Mutating a minibinder against a YbhB/YbcL family protein

The target is a YbhB/YbcL family Raf kinase inhibitor-like protein: MEITSPAFKHEHPIPKKYTCEGEDLSPPLVFQDVPSNAKSLTLIMEDPDAPRGVFDHWIVWNLPPHLMTLAEGAQVPMEGKNSFHVDKYRGPCPPPGSPHRYVIQVYALDIQLNLPTGSSKKRVLEAMEGHILAKAVLIGKYQR

The starting design is a 64-residue minibinder: GKKIYIYTPDSEEKRKEFLKKIKRLLKEGELLEFQKENGATLVATDVDDKGNEYAYLVREEEED

Co-folded model of the target and the binder:
């Protein structure tokens, strides 16, 4: 299973368009080789380099299991509460200084999650436990 | 508001042709441009009640 973006290469800078310094849109994403028995996808974008520990930017679940592409700024079925306390994508916005890594993790699950919109990352991770078929990672970098 | 609807061709023959087109566009790195031209927020595949794979687009349209 693989996740890529036409907007940036793995471990390369995220364009300003997808950050707080631009339009703050979610980036375009391409998915490949999802396990045939997957029932849903979960996507979590995190900044592990934030000063106060891992900072959540985007939490999504119940994406179609054979998803091929998400457009930039995509409307997605279920979004959870991020560390900005909103139920949507918020782009990179690190303090001025060294670049931060923005880690996009995608999980193929053998179930769909029964969680309301606005659920926390903790609740999403707990619901996924024991159901993960595969994981893929895409890392972008951003600095101000 | 906005409403969301699903598009796929309405015959088995056209759905097979559409699936081939979508897979080709993905392989060639052109699927996201096609998706943008068609106003689709996502592209995915599924299997119909006869077991045939097909591709679909999800679109968002302003209703009001």
């Amino acid at each position: 299973m693989e996740i890529t973006s036409p907007a940036f290469k793995h471990e390369h800078p995220i364009p300003k368009k997808y950050t707080c310094e631009g339009e703050d849109l979610s980036p375009p994403l391409v998915f490949q080789d999802v396990p045939s028995n997957a029932k849903s996808l979960t996507l979590i974008m995190e900044d592990p380099d934030a000063p106060r520990g891992v900072f959540d930017h985007w939490i999504v679940w119940n994406l179609p299991p054979h998803l091929m592409t998400l457009a930039e700024g995509a409307q997605v079925p279920m979004e959870g509460k991020n560390s900005f306390h909103v139920d949507k994508y918020r782009g990179p916005c690190p303090p001025p200084g060294s670049p931060h890594r923005y880690v996009i993790q995608v999980y193929a699950l053998d179930i769909q999650l029964n969680l309301p919109t606005g659920s926390s990352k903790k609740r999403v991770l707990e619901a996924m436990e024991g159901h993960i078929l595969a994981k893929a990672v895409l890392i972008g970098k951003y600095q101000r | 508001g906005k409403k969301i609807y699903i598009y796929t061709p309405d015959s088995e023959e056209k759905r097979k042709e559409f699936l081939k087109k979508i897979k080709r566009l993905l392989k060639e790195g052109e699927l996201l441009e096609f998706q943008k031209e068609n106003g689709a927020t996502l592209v995915a595949t599924d299997v119909d009640d006869k077991g045939n794979e097909y591709a679909y687009l999800v679109r968002e349209e302003e209703e009001d």

The site centres on the target's stretch from Leu63 to Glu79, where a short strand of Met68, Thr69 and Leu70 runs between loops. A second strand, Val30 to Gln32, and the loop residues Pro6 and Pro28 complete the surface.

All structures and binding effects here are computed, not measured. Each mutant is compared with the reference, meaning the best design so far.

L31Y, in the binder's second helix, is predicted to be deleterious. Neither the starting design nor this mutant can be placed reliably on the target, so contacts cannot explain why the aromatic ring fares worse than leucine.

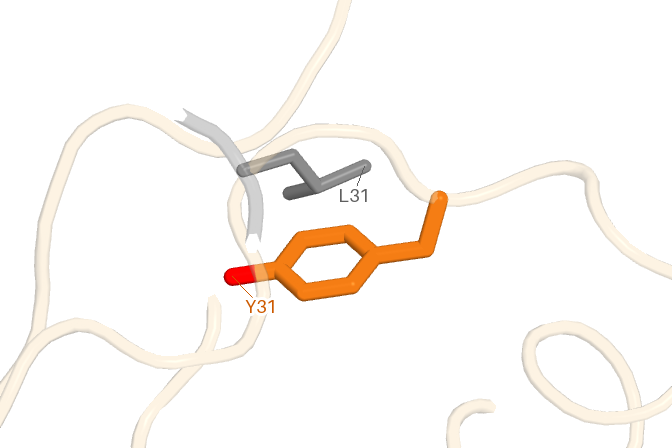
L31Y, with the old binder laid onto the new pose, the old side chain gray and the new one orange; target residues, blue in close-ups, are too distant to be drawn here. Throughout, dashed lines are the polar contacts of just the one model drawn; the description keeps to bonds found in a majority of the models.

L26I, in the first helix, gives a predicted loss. Isoleucine branches closer to the backbone and generally suits helices less well than leucine, but with the binding pose still uncertain, that is only a possible reason.

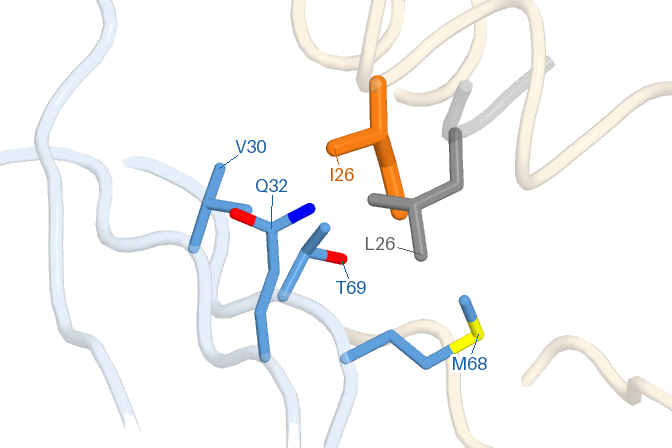
L26I beside target residues Val30, Gln32, Met68 and Thr69.

T41D, in the second strand, brings a large predicted gain and becomes the reference. Where the threonine design had no dependable pose, this one does. Asp41 forms a backbone hydrogen bond with the target's Ala71, rests against Ala74 and Gln75, and hydrogen bonds to the Gln75 backbone. Aspartate may help settle the binder's strand against this loop.

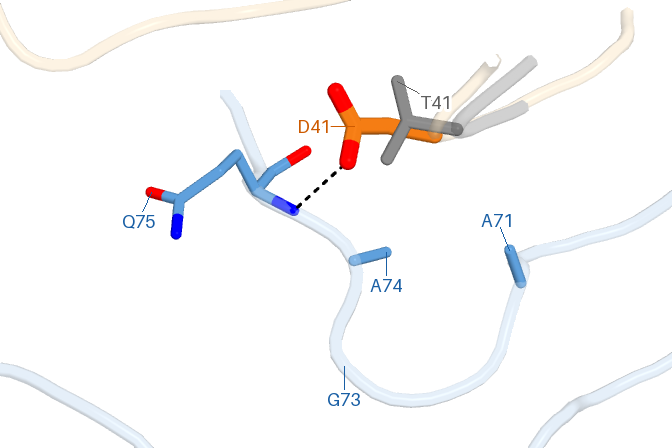
T41D with target residues Ala71, Gly73, Ala74 and Gln75.

L32M, in the second helix, is predicted to be deleterious. Leu32 sits against the target's Pro6, Pro28 and Thr69, and methionine keeps those neighbours while also reaching Leu29 and Leu70. The extra reach does not pay, perhaps because a flexible chain costs more to hold in place.

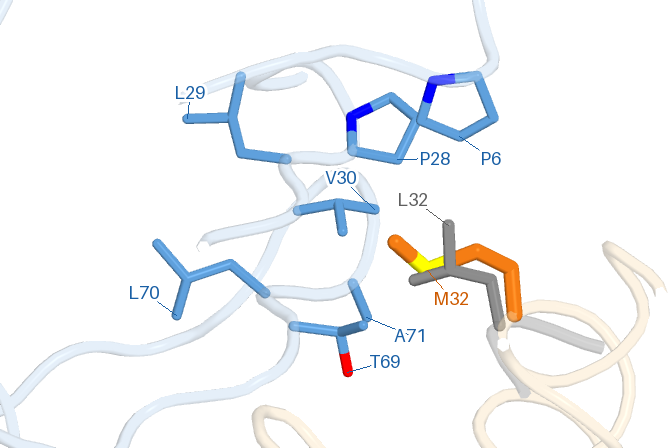
L32M among target residues including Pro6, Pro28, Leu29, Thr69 and Leu70.

L26Y is predicted to be beneficial and joins T41D in the reference. From the first helix, leucine reached only the target's Met68. Tyrosine retains that contact, extends to Val30 and Gln32, and hydrogen bonds to the backbone of Phe31. The larger ring probably helps by spanning both target strands.

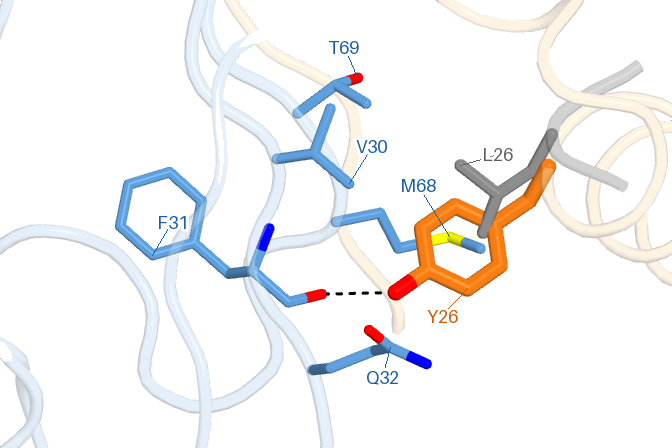
L26Y with target residues Val30, Phe31, Gln32, Met68 and Thr69.

E60I, in the third strand, yields a predicted gain and is carried forward too. Glutamate lay against the target's Gln75 alone, whereas isoleucine also covers Val76 and Pro77. Valine and proline are nonpolar, so a hydrophobic side chain plausibly suits this part of the loop better than a charged one.

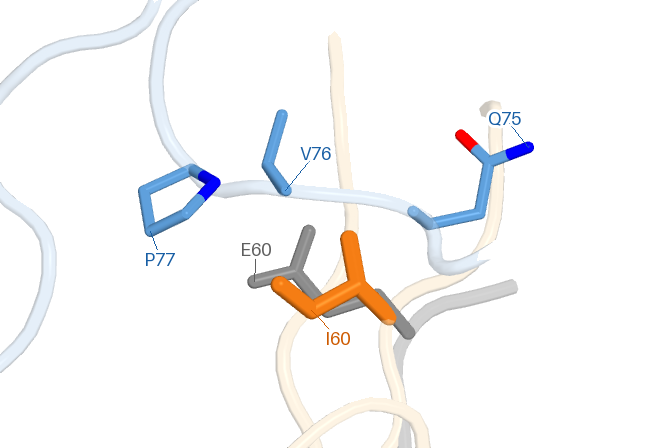
E60I next to target residues Gln75, Val76 and Pro77.

For L31R, the prediction is a large loss. Arginine contacts the target's Met68 and Thr69 just as leucine did, but the binder's Tyr26 loses both its hydrogen bond to Phe31 and its contact with Met68. A new salt bridge from binder Lys36 to target Glu72 and a contact from binder Thr45 to Met68 do not compensate. A long, charged side chain may unsettle the nonpolar cluster around Met68.

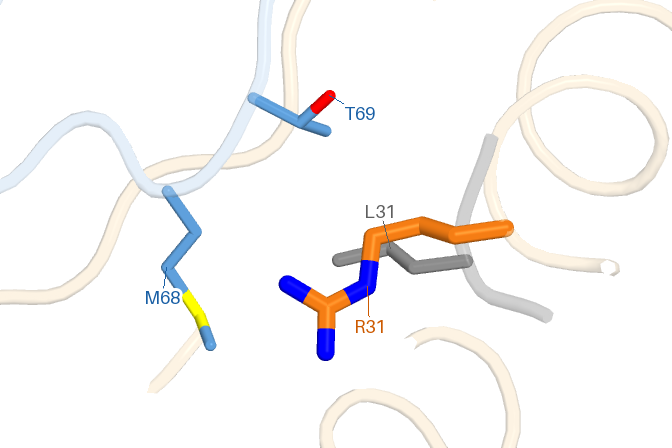
L31R beside target residues Met68 and Thr69.

D41S is predicted to be deleterious. Serine preserves the hydrogen bonds to the target backbone at Ala71 and Gln75 but gives up aspartate's packing against Ala74 and Gln75, and the binder's Gln35 loses touch with Ala71. This suggests that the fit against the loop matters in addition to the hydrogen bonds.

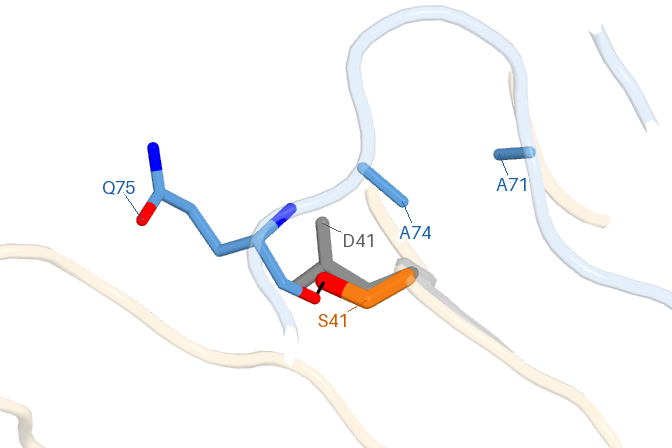
D41S with target residues Ala71, Ala74 and Gln75.

Q35T, in the second helix, is predicted to be neutral, so the reference keeps glutamine. Threonine maintains the hydrogen bond to the target's Thr69 but no longer reaches Ala71. Elsewhere, binder Lys36 pairs with target Glu72 while approaching the like charge of target Lys17, changes that may offset each other.

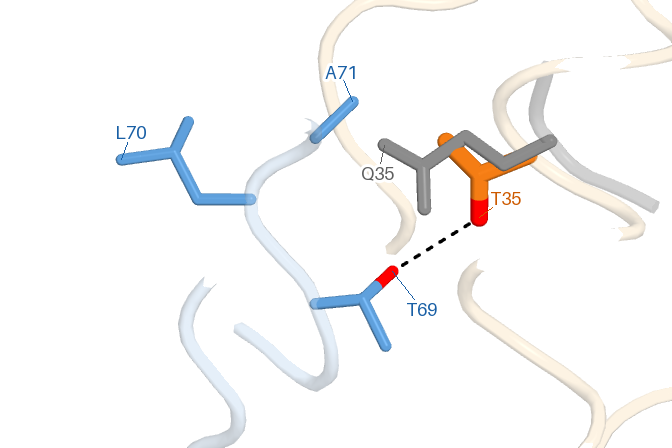
Q35T near target residues Thr69, Leu70 and Ala71.

L32Y comes out as a predicted loss. Tyrosine stays against the target's Pro6 and Pro28 but trades the Thr69 contact for a hydrogen bond to Glu72, while the binder's Gln35 engages Thr69 more closely. Taken with the methionine result, this suggests that the spot prefers leucine's compact, branched shape.

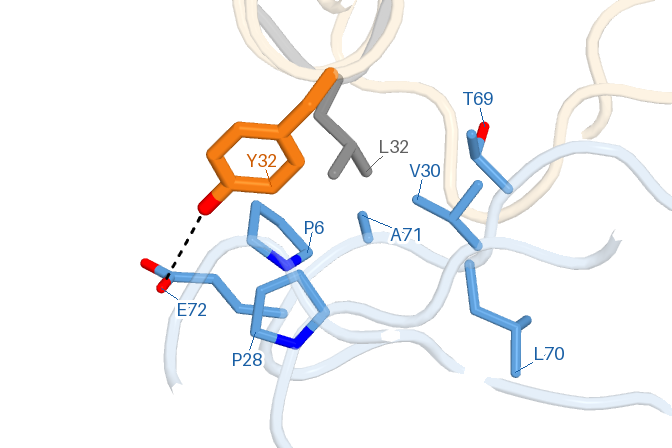
L32Y among target residues including Pro6, Pro28, Thr69 and Glu72.

L42R, in the second strand, is predicted to be strongly deleterious. Leu42 nestles into a hydrophobic patch made by the target's Pro64, Leu67 and Leu70. Arginine loses Leu70, and the binder's Ile60 also comes away from target Pro77. The likely problem is a charge placed among side chains that cannot stabilize it.

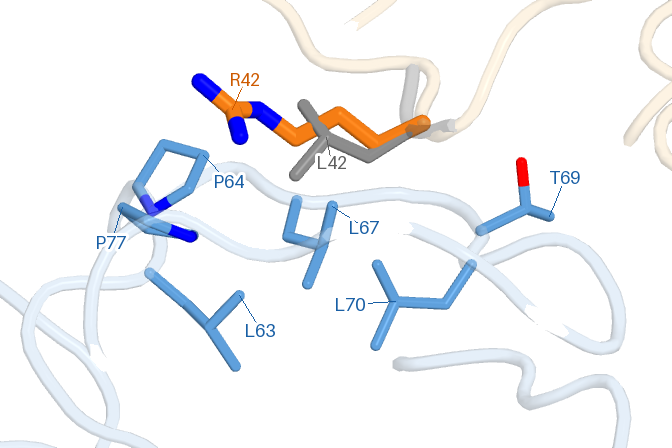
L42R with target residues including Pro64, Leu67, Leu70 and Pro77.

Y26F makes no appreciable predicted difference, and tyrosine stays. Without the hydroxyl, the hydrogen bond to the target's Phe31 disappears, but the ring still lies on Val30 and Met68 and also meets Gln32 and Thr69. The earlier gain over leucine therefore seems to owe more to the ring than to the hydrogen bond.

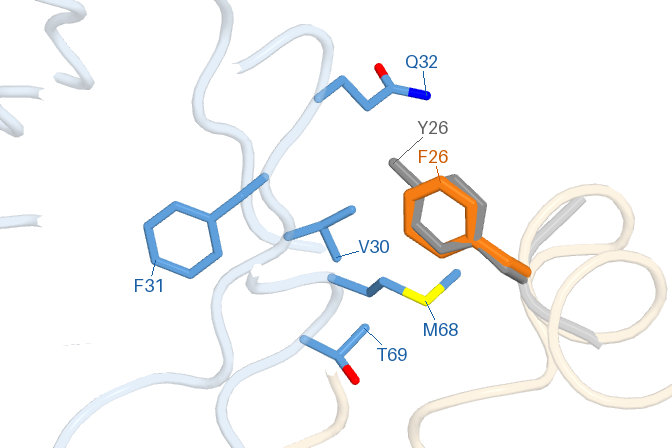
Y26F beside target residues Val30, Phe31, Gln32, Met68 and Thr69.

Q35S is predicted to be neutral and is not kept. Serine only grazes the target's Thr69, giving up glutamine's hydrogen bond there and its contact with Ala71. Neither interaction appears to be essential.

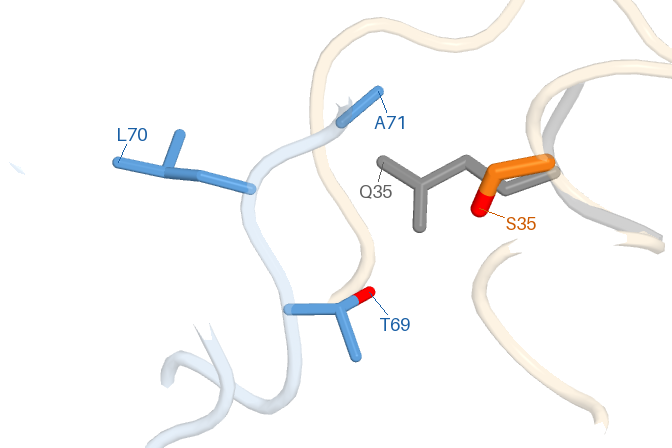
Q35S with target residues Thr69, Leu70 and Ala71.

With L42M, predicted binding is about the same, and leucine remains in the reference. Methionine covers the target's Pro64, Leu67 and Leu70 as leucine does, and adds Pro77. Set beside the arginine mutant, this suggests that the patch accepts a longer side chain provided it is nonpolar.

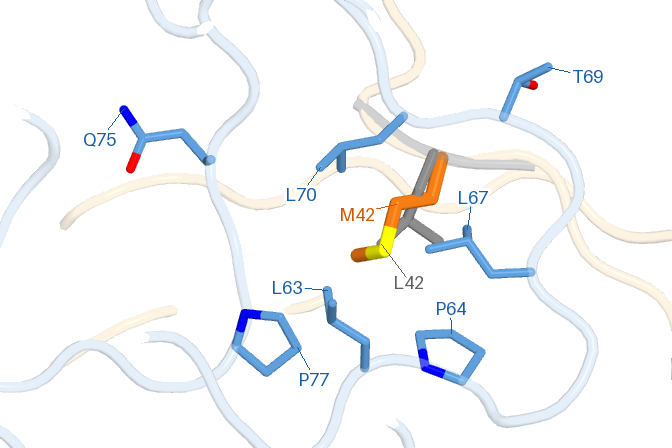
L42M among target residues including Pro64, Leu67, Leu70 and Pro77.

I60F is neutral in the prediction, leaving isoleucine in place. Both side chains lie along the target's Gln75, Val76 and Pro77. Hydrophobic cover seems to matter more here than exact shape, and the bigger ring finds no new partner.

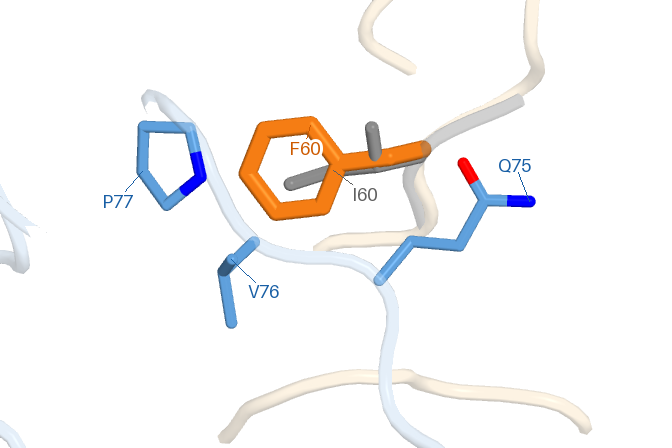
I60F next to target residues Gln75, Val76 and Pro77.

Q35R produces a large predicted loss. Arginine keeps the contact with the target's Ala71 and loses the hydrogen bond to Thr69. Serine lost that bond without penalty, however, so the contacts do not explain the result. Arginine's bulk or positive charge may be responsible.

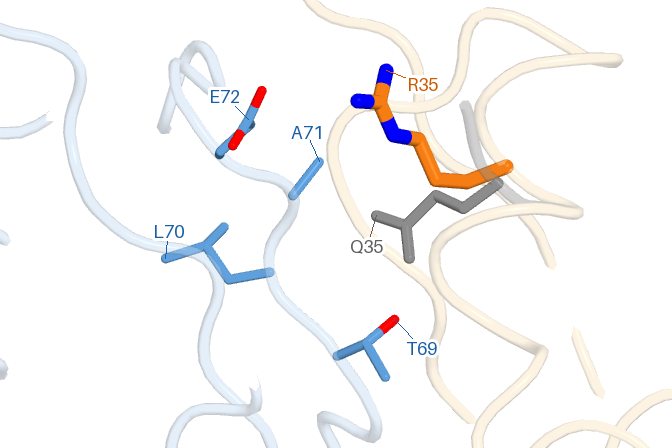
Q35R with target residues Thr69, Leu70, Ala71 and Glu72.

The best design overall carries L26Y, T41D and E60I, with a confidently modelled interface and a large predicted gain over the start: GKKIYIYTPDSEEKRKEFLKKIKRLYKEGELLEFQKENGADLVATDVDDKGNEYAYLVRIEEED

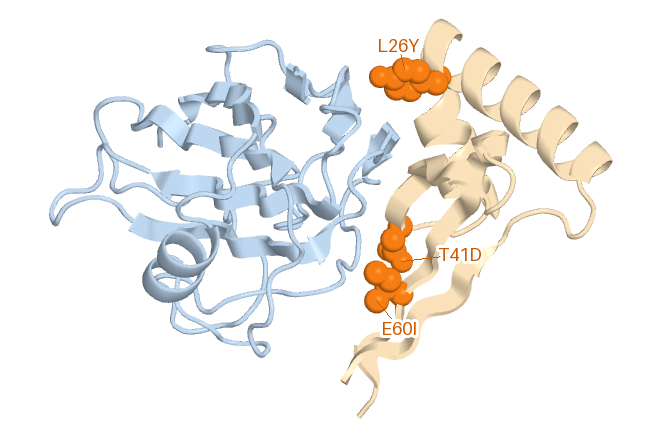
The whole final complex, with the target pale blue, the binder pale orange and the side chains that differ from the start as orange spheres.

The predictions favor a binder that lays a strand along the target's backbone. Here Asp41 hydrogen bonds with target Ala71, Val43 with target Met68 and Thr69, and Thr45 with target His66. On that strand, position 41 does better with aspartate than with threonine or serine, and position 42 wants a nonpolar residue, leucine or methionine, for the target's Pro64, Leu67 and Leu70.

Around the strand, the predictions favor mostly hydrophobic packing. That means an aromatic ring at binder position 26 over target Val30 and Met68, leucine at 31 against Met68 and Thr69, leucine at 32 against Pro6 and Pro28, and isoleucine or phenylalanine at 60 along Gln75 to Pro77. Position 35 accepts the uncharged polar residues glutamine, threonine and serine. The binder's Lys2 also forms a modelled salt bridge with target Glu79, though no mutant tests its worth.

The main thing to avoid, by these predictions, is arginine at binder positions 31, 35 and 42. Methionine and tyrosine at 32 are also disfavored, even though each reaches target residues that leucine does not.